The target was a toxin from the Terrabacteria group, with this sequence: MIEIVVHEHALKHDLSSREIEYAWRNFVVQQHRASPDEDKILAIGFDQMHRPIQMVARDQGDRVLIYHAMTPPSEKVLRELGMVRR

The starting binder was a nanobody, numbered sequentially along its chain: EVQLVESGGGLVQAGGSLRLSCAASGFTVSDNWMYWYRQAPGKQRVVVASILFDGRTFYSNSVKGRFTISRDNAKNTVYLQMNSLKPEDTAVYYCARLISFTVQNALHWGQGTQVTVSS

Folding the sequences together gives this model.
């Protein structure tokens, strides 16, 4: 089981670490970012209230460090993930 | 007039397979982000699989390798092929459409179809 760590910076948008971890474990889209940020994972998942949560994490091998989370996802992130209608 | 109608649920023995269907009307499934969720007795409704409008698919860890989400755009229908079923897969399965990521409560749900897996 990969350890999930929620960094204090991810709590800036009134989301609890529990909500963020739940959304990560229940992601609907997830991909590594483009160069030069390949060590970072961009994801969207839903919390227990079915709110869409945007997350950015660093893959640290034996754990995932989530350092950014917000709801709703930004349009920029949705475009990066290919989730915006053309 | 938007409708999502799930079908294909039933009683099946562990190790068996079922194929769920979600017939959609009032919108085009290939223009939308579509999901299967499930709700086991006494638990919260959780995502099982998703198919984005570009065809990418994602799965929860509990079903990865056993379930396959797909769609038939000519029939405007989304499917969930469930293989190697386990008793813990027992739940009501819901088809869902994402209306928008930019508003709260952005999912439209079907009525659900019961799946029961006996040992």
């Amino acid at each position: 089981m990969i350890e999930i760590v929620v960094h204090e910076h991810a709590l800036k948008h009134d989301l609890s670490s529990r909500e963020i971890e739940y959304a990560w474990r229940n992601f609907v889209v997830q991909q590594h970012r483009a160069s030069p940020d390949e060590d970072k994972i961009l994801a969207i998942g839903f919390d227990q209230m079915h709110r869409p949560i945007q997350m950015v994490a660093r893959d640290q091998g034996d754990r995932v460090l989530i350092y950014h989370a917000m709801t709703p996802p930004s349009e920029k992130v949705l475009r990066e993930l290919g989730m915006v209608r053309r | 007039e938007v409708q999502l109608v799930e079908s294909g649920g039933g009683l099946v023995q562990a190790g068996g397979s079922l194929r769920l269907s979600c017939a959609a009307s009032g919108f085009t499934v290939s223009d939308n982000w579509m999901y299967w969720y499930r709700q086991a007795p006494g638990k919260q409704r959780v995502v099982v699989a998703s198919i984005l409008f570009d065809g990418r698919t994602f799965y929860s860890n509990s079903v990865k390798g056993r379930f396959t989400i797909s769609r038939d755009n000519a029939k405007n229908t989304v499917y969930l092929q469930m293989n190697s079923l386990k008793p813990e897969d027992t739940a009501v399965y819901y088809c869902a459409r994402l209306i928008s990521f930019t508003v709260q409560n952005a999912l439209h749900w079907g009525q659900g179809t019961q799946v029961t897996v006996s040992s």

All structures and effects described here were predicted by computation, and none was measured in an experiment.

The binder mutations Y59D in CDR2 and R97G in CDR3 were together predicted to disfavor binding relative to the starting design. Y59 had only brushed the target's F27, while R97 had sat near the like charge of the target's R85. Removing that repulsion might have been expected to help, but the variant could not be placed reliably on the target, so its contacts offered no explanation. The starting design remained the current lead.

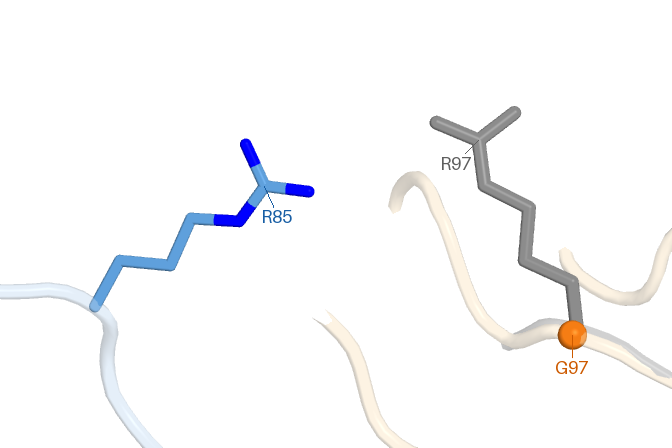
R97G near the target's R85, with the variant laid onto the earlier design's pose, the old side chain in gray, the new one in orange and the target residue in blue. Each close-up shows one of several predicted models, with close polar atoms joined by dashes; the text goes by what most predictions agree on, which may be fewer bonds.

With F53I, in the binder's CDR2, predicted binding went up. The phenylalanine had rested against the target's M83, V84 and R85, whereas isoleucine only grazed R85. However, the binder's W33 now reached the target's V84 and R85, its L52 met the target's V29, and its R97 no longer lay close to that same R85. The smaller side chain may have let its neighbors settle more favorably. This design became the current lead.

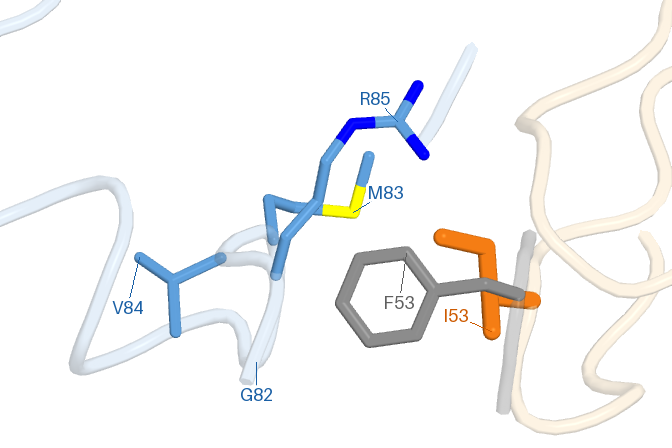
F53I beside the target's G82, M83, V84 and R85.

Following Y35M in CDR1, the binder was predicted to bind more weakly than the current lead. The tyrosine had packed against the target's V28 and F46, which methionine hardly reached. The binder's W33 also traded the target's V84 and R85 for V28. A flexible chain seemed a poor substitute for a broad ring on this hydrophobic patch, and Y35 was kept.

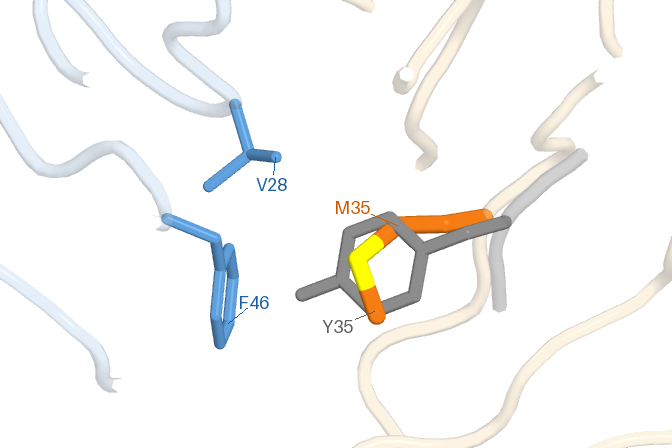
Y35M with the target's V28 and F46.

In models of the complex, the CDR2 variant L52V bound far less favorably than the current lead. Leucine had lain against the target's V29 and M83, and with valine no dependable binding arrangement emerged. Valine is also hydrophobic but is shorter and branches nearer the backbone, so reach and shape probably mattered here. The mutation was dropped.

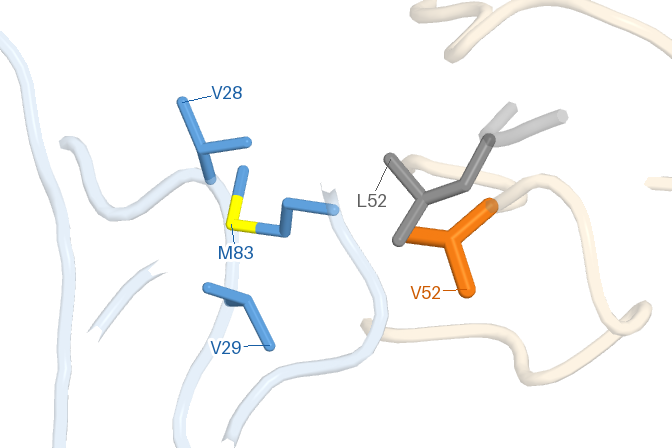
L52V with the target's V28, V29 and M83.

It seemed that L52Y and R56S, both in CDR2, left predicted affinity much lower. In the current lead, L52 contacted the target's V29 and M83, and R56 hydrogen-bonded to the target's Q31 and the backbone of its L81. The variant's placement was uncertain. Tyrosine may have been too bulky, or serine too short to replace arginine's bonds, but the effects could not be separated. Neither mutation was kept.

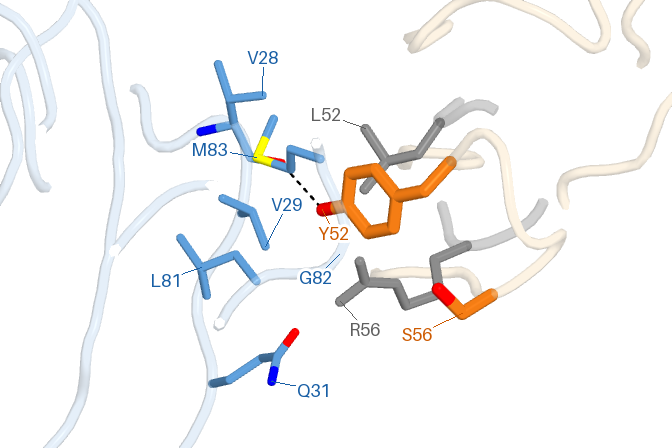
L52Y and R56S among the target's V28, V29, Q31, L81, G82 and M83.

The design carrying N32W in CDR1 and S50D in CDR2 was expected to bind far worse than the current lead. N32 had hydrogen-bonded to the target's R85, and S50 to the backbone of the target's V28. No trustworthy pose showed what replaced these bonds. A large ring in place of a small amide, or a charge pressed against backbone, could each have been disruptive. Both mutations were discarded.

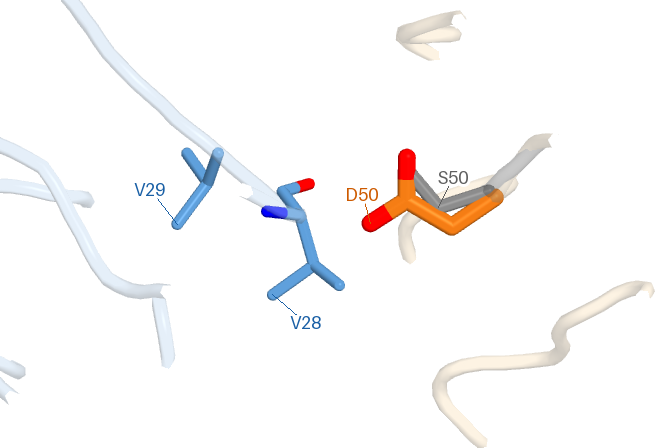
S50D near the target's V28 and V29, with the variant laid onto the earlier design's pose.

R56Y in CDR2, combined with T102L in CDR3, strongly disfavored modelled binding. T102 had made only glancing contact with the target's P72, whereas R56 had supplied the hydrogen bonds to the target's Q31 and L81. Losing arginine's long, polar side chain was a plausible cause, though paired mutations and an unresolved pose left that unproven. The current lead stood.

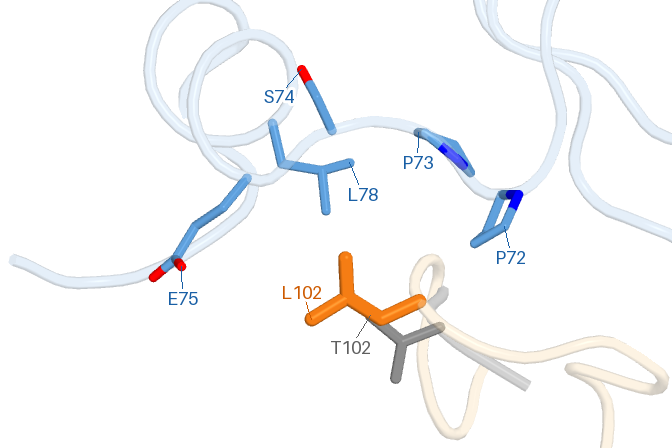
T102L beside the target's P72, P73, S74, E75 and L78.

With N32E in CDR1 and L107I in CDR3, computed binding rose above that of the current lead. The binder's residue 32 exchanged a hydrogen bond for a salt bridge with the target's R85, a natural pairing of opposite charges. Its residue 107 left the target's F46 and lightly touched H50. New hydrogen bonds involving backbone also joined the binder's V47, Q104 and N105 to the target's N26, M49 and H50, respectively. The salt bridge was an attractive explanation, but neither mutation was tested alone. Both were carried forward into the new lead.

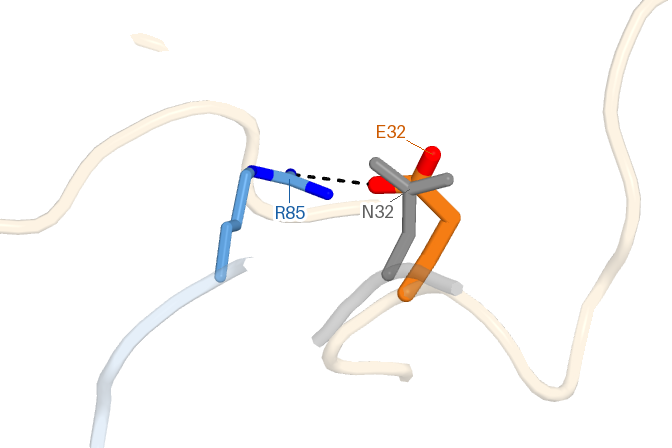
N32E next to the target's R85.

Following Q104P in CDR3, the binder was predicted to bind about as strongly as before. Proline gave up glutamine's hydrogen bond to the backbone of the target's M49 but still leaned on the target's R51. That bond apparently contributed little, or proline's rigidity offset its loss. The current lead kept Q104.

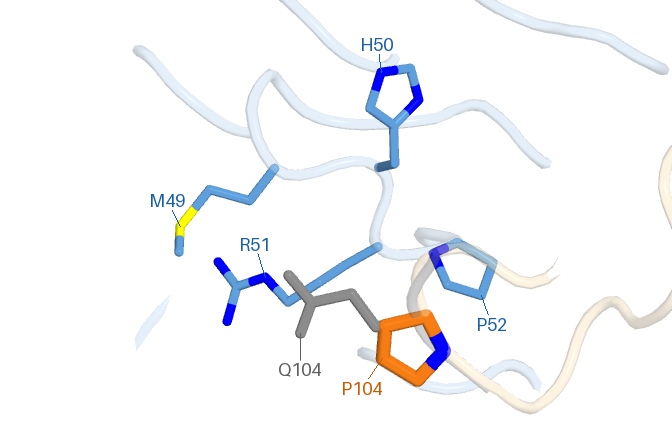
Q104P with the target's M49, H50, R51 and P52.

In the computed complex, the CDR3 variant F101N bound much less favorably than the current lead. Phenylalanine had nestled among the target's V28, I44, L78 and M83, a hydrophobic cluster, while the small, polar asparagine found no lasting contact. The binder also lost the salt bridge from E32 to the target's R85, and the packing of W33 and Y35 against the target's V84 and V28, respectively. This suggested that the ring anchored the wider interface, and F101 stayed.

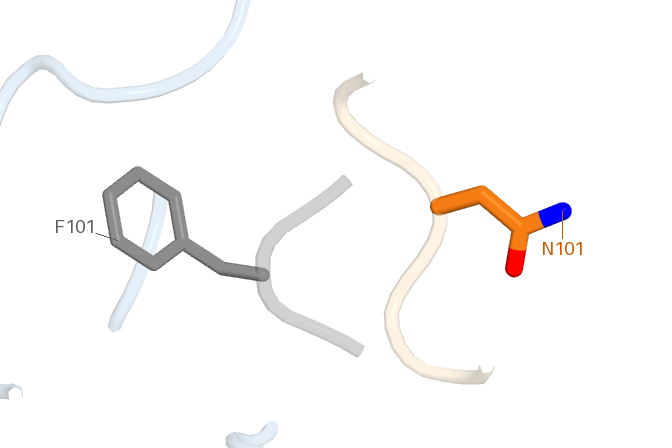
F101N, with the old binder laid onto the new pose and no target residue close enough to be drawn.

L52Y in CDR2 and L98Y in CDR3 appeared to leave modelled affinity far lower. L52 had touched the target's V29 and M83, while L98 had rested on the target's F46 and bonded through its own backbone to the target's R85. The variant had no convincing pose. Either tyrosine could have caused crowding, and although L52Y had now appeared in two poorly ranked designs, neither isolated it. The current lead was unchanged.

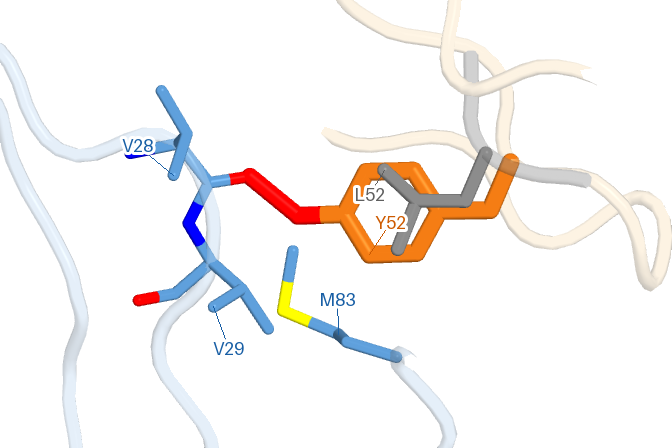
L52Y near the target's V28, V29 and M83.

The design with F58N in CDR2 and Q104P in CDR3 was expected to bind worse than the current lead. F58 had stretched along the target's F27, V28, V29 and Q30, of which asparagine retained only F27. In the binder's framework, R45 lost its backbone hydrogen bond to the target's Y22, and V47 lost its bond to the target's N26 and its packing on V28. P104 still met the target's R51 and had been about neutral alone, so the missing ring was the likelier cause. Neither mutation was adopted.

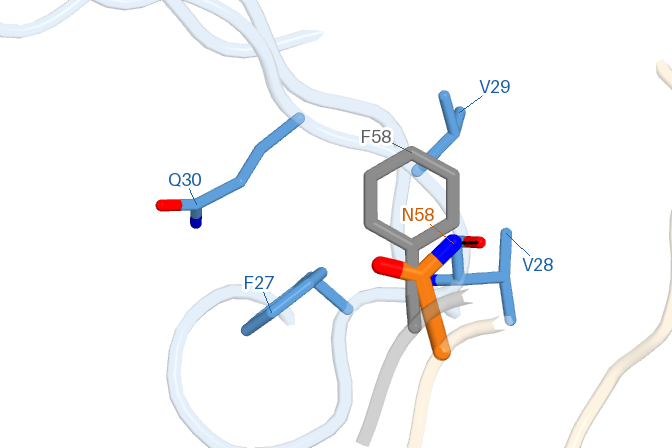
F58N along the target's F27, V28, V29 and Q30.

E32Y in CDR1, together with Q104P in CDR3, heavily disfavored predicted binding. Proline again stayed against the target's R51, but tyrosine forfeited the salt bridge to the target's R85 and found no stable partner. The binder's D31, W33 and Q44 also lost interactions with the target's R85, V84 and Q48, respectively, although its I107 gained the target's F46. Given the neutral result for Q104P alone, E32Y was probably responsible. The current lead was retained.

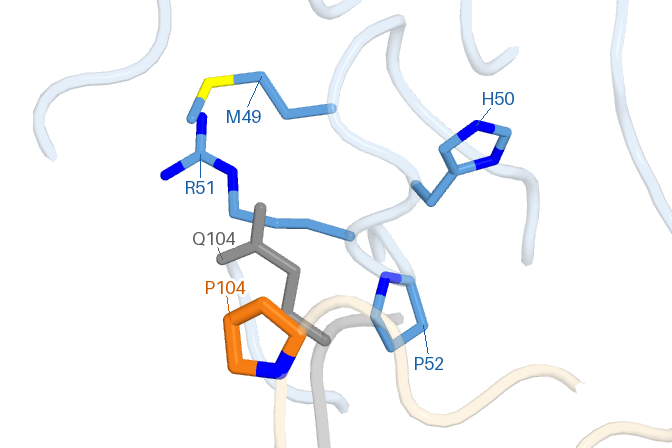
Q104P beside the target's M49, H50, R51 and P52.

With L98V and Q104W, both in CDR3, predicted binding went up. Valine preserved the packing on the target's F46, though not the backbone bond to its R85. Tryptophan lost the bond to the target's M49 but kept R51 and extended to T71, where it both packed and hydrogen-bonded, as a broad ring with an NH group can. The binder's I107 also gained the target's F46, while its N105 lost the backbone bond to the target's H50. The added packing may have outweighed the lost bonds, with credit belonging to the pair. This design became the current lead.

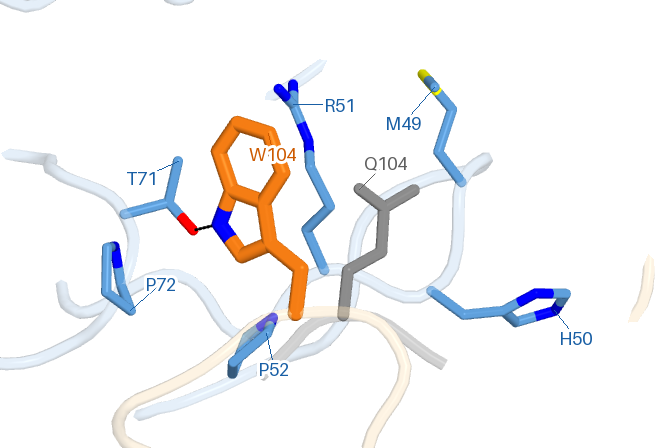
Q104W among the target's M49, H50, R51, P52, T71 and P72.

Following D54R and R56K in CDR2, the binder was modelled as binding far more weakly. D54 had only skimmed the target's G82, while R56 had bonded to the target's Q31 and L81. The variant could not be positioned with confidence. Lysine keeps the charge but lacks arginine's spread of hydrogen-bond donors, and the charge reversal at binder position 54 may have been unwelcome near the target's R85 and R86. Both mutations were dropped.

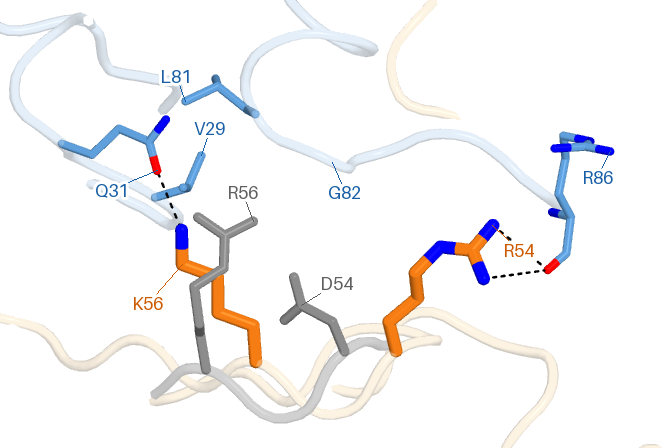
R56K and D54R with the target's V29, Q31, L81, G82 and R86.

In models of the complex, the design with E32F in CDR1 and I53F in CDR2 bound far less favorably than the current lead. I53 had packed only on the target's R85, and phenylalanine added M83 and V84. F32, however, merely brushed the target's R85 where glutamate had formed a salt bridge. The binder's W33, V47 and I99 also lost interactions with the target's V84, V28 and R85, respectively. Earlier results at both positions suggested that each mutation could have contributed, and neither was kept.

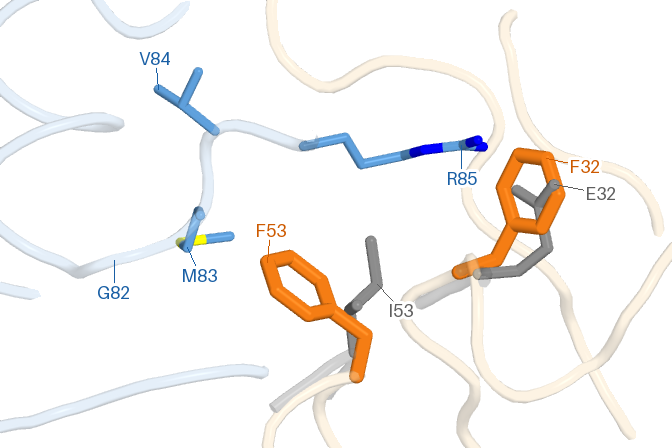
I53F and E32F beside the target's G82, M83, V84 and R85.

The best design overall carried N32E, F53I, L98V, Q104W and L107I, and was predicted to bind far better than the start. Its sequence was: EVQLVESGGGLVQAGGSLRLSCAASGFTVSDEWMYWYRQAPGKQRVVVASILIDGRTFYSNSVKGRFTISRDNAKNTVYLQMNSLKPEDTAVYYCARVISFTVWNAIHWGQGTQVTVSS

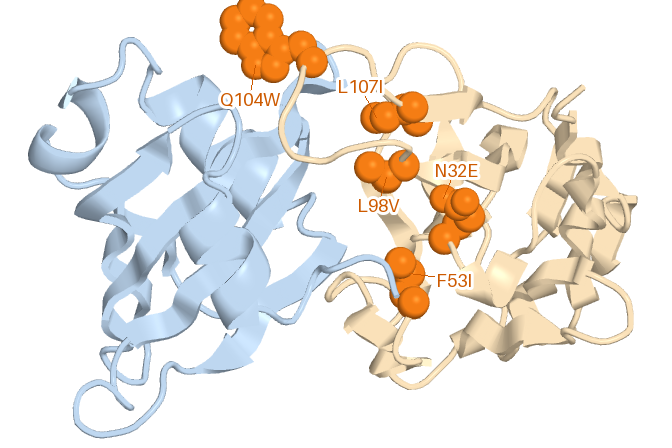
The whole final complex, with the target in pale blue, the binder in pale orange and the side chains that differ from the start as orange spheres.

Against this target, the predictions favored a binder with well-fitted hydrophobic side chains at the center of the interface. Aromatic rings served best at binder position 101, against the target's V28, I44, F46, L78 and M83; at position 58, along the target's F27 to Q30; and at position 35, on the target's F46. Leucine at binder position 52 spanned the target's V29 and M83, while isoleucine was preferred to phenylalanine at 53, perhaps because it left room for the binder's W33.

Around that center, the predictions favored glutamate at binder position 32 to pair with the target's R85, arginine at 56 to reach the target's Q31 and L81, and serine at 50 against the backbone of the target's V28, although the evidence at these positions came from paired mutations. Binder position 104 was more tolerant, and did best as tryptophan against the target's R51 and T71, in company with valine at binder position 98. The changes to avoid were replacing the rings at binder positions 35, 58 or 101, shortening the leucine at 52, and putting an aromatic residue at 32. Every design that placed tyrosine at 52 or replaced the arginine at 56 was also predicted to bind far worse, though none tested those changes alone.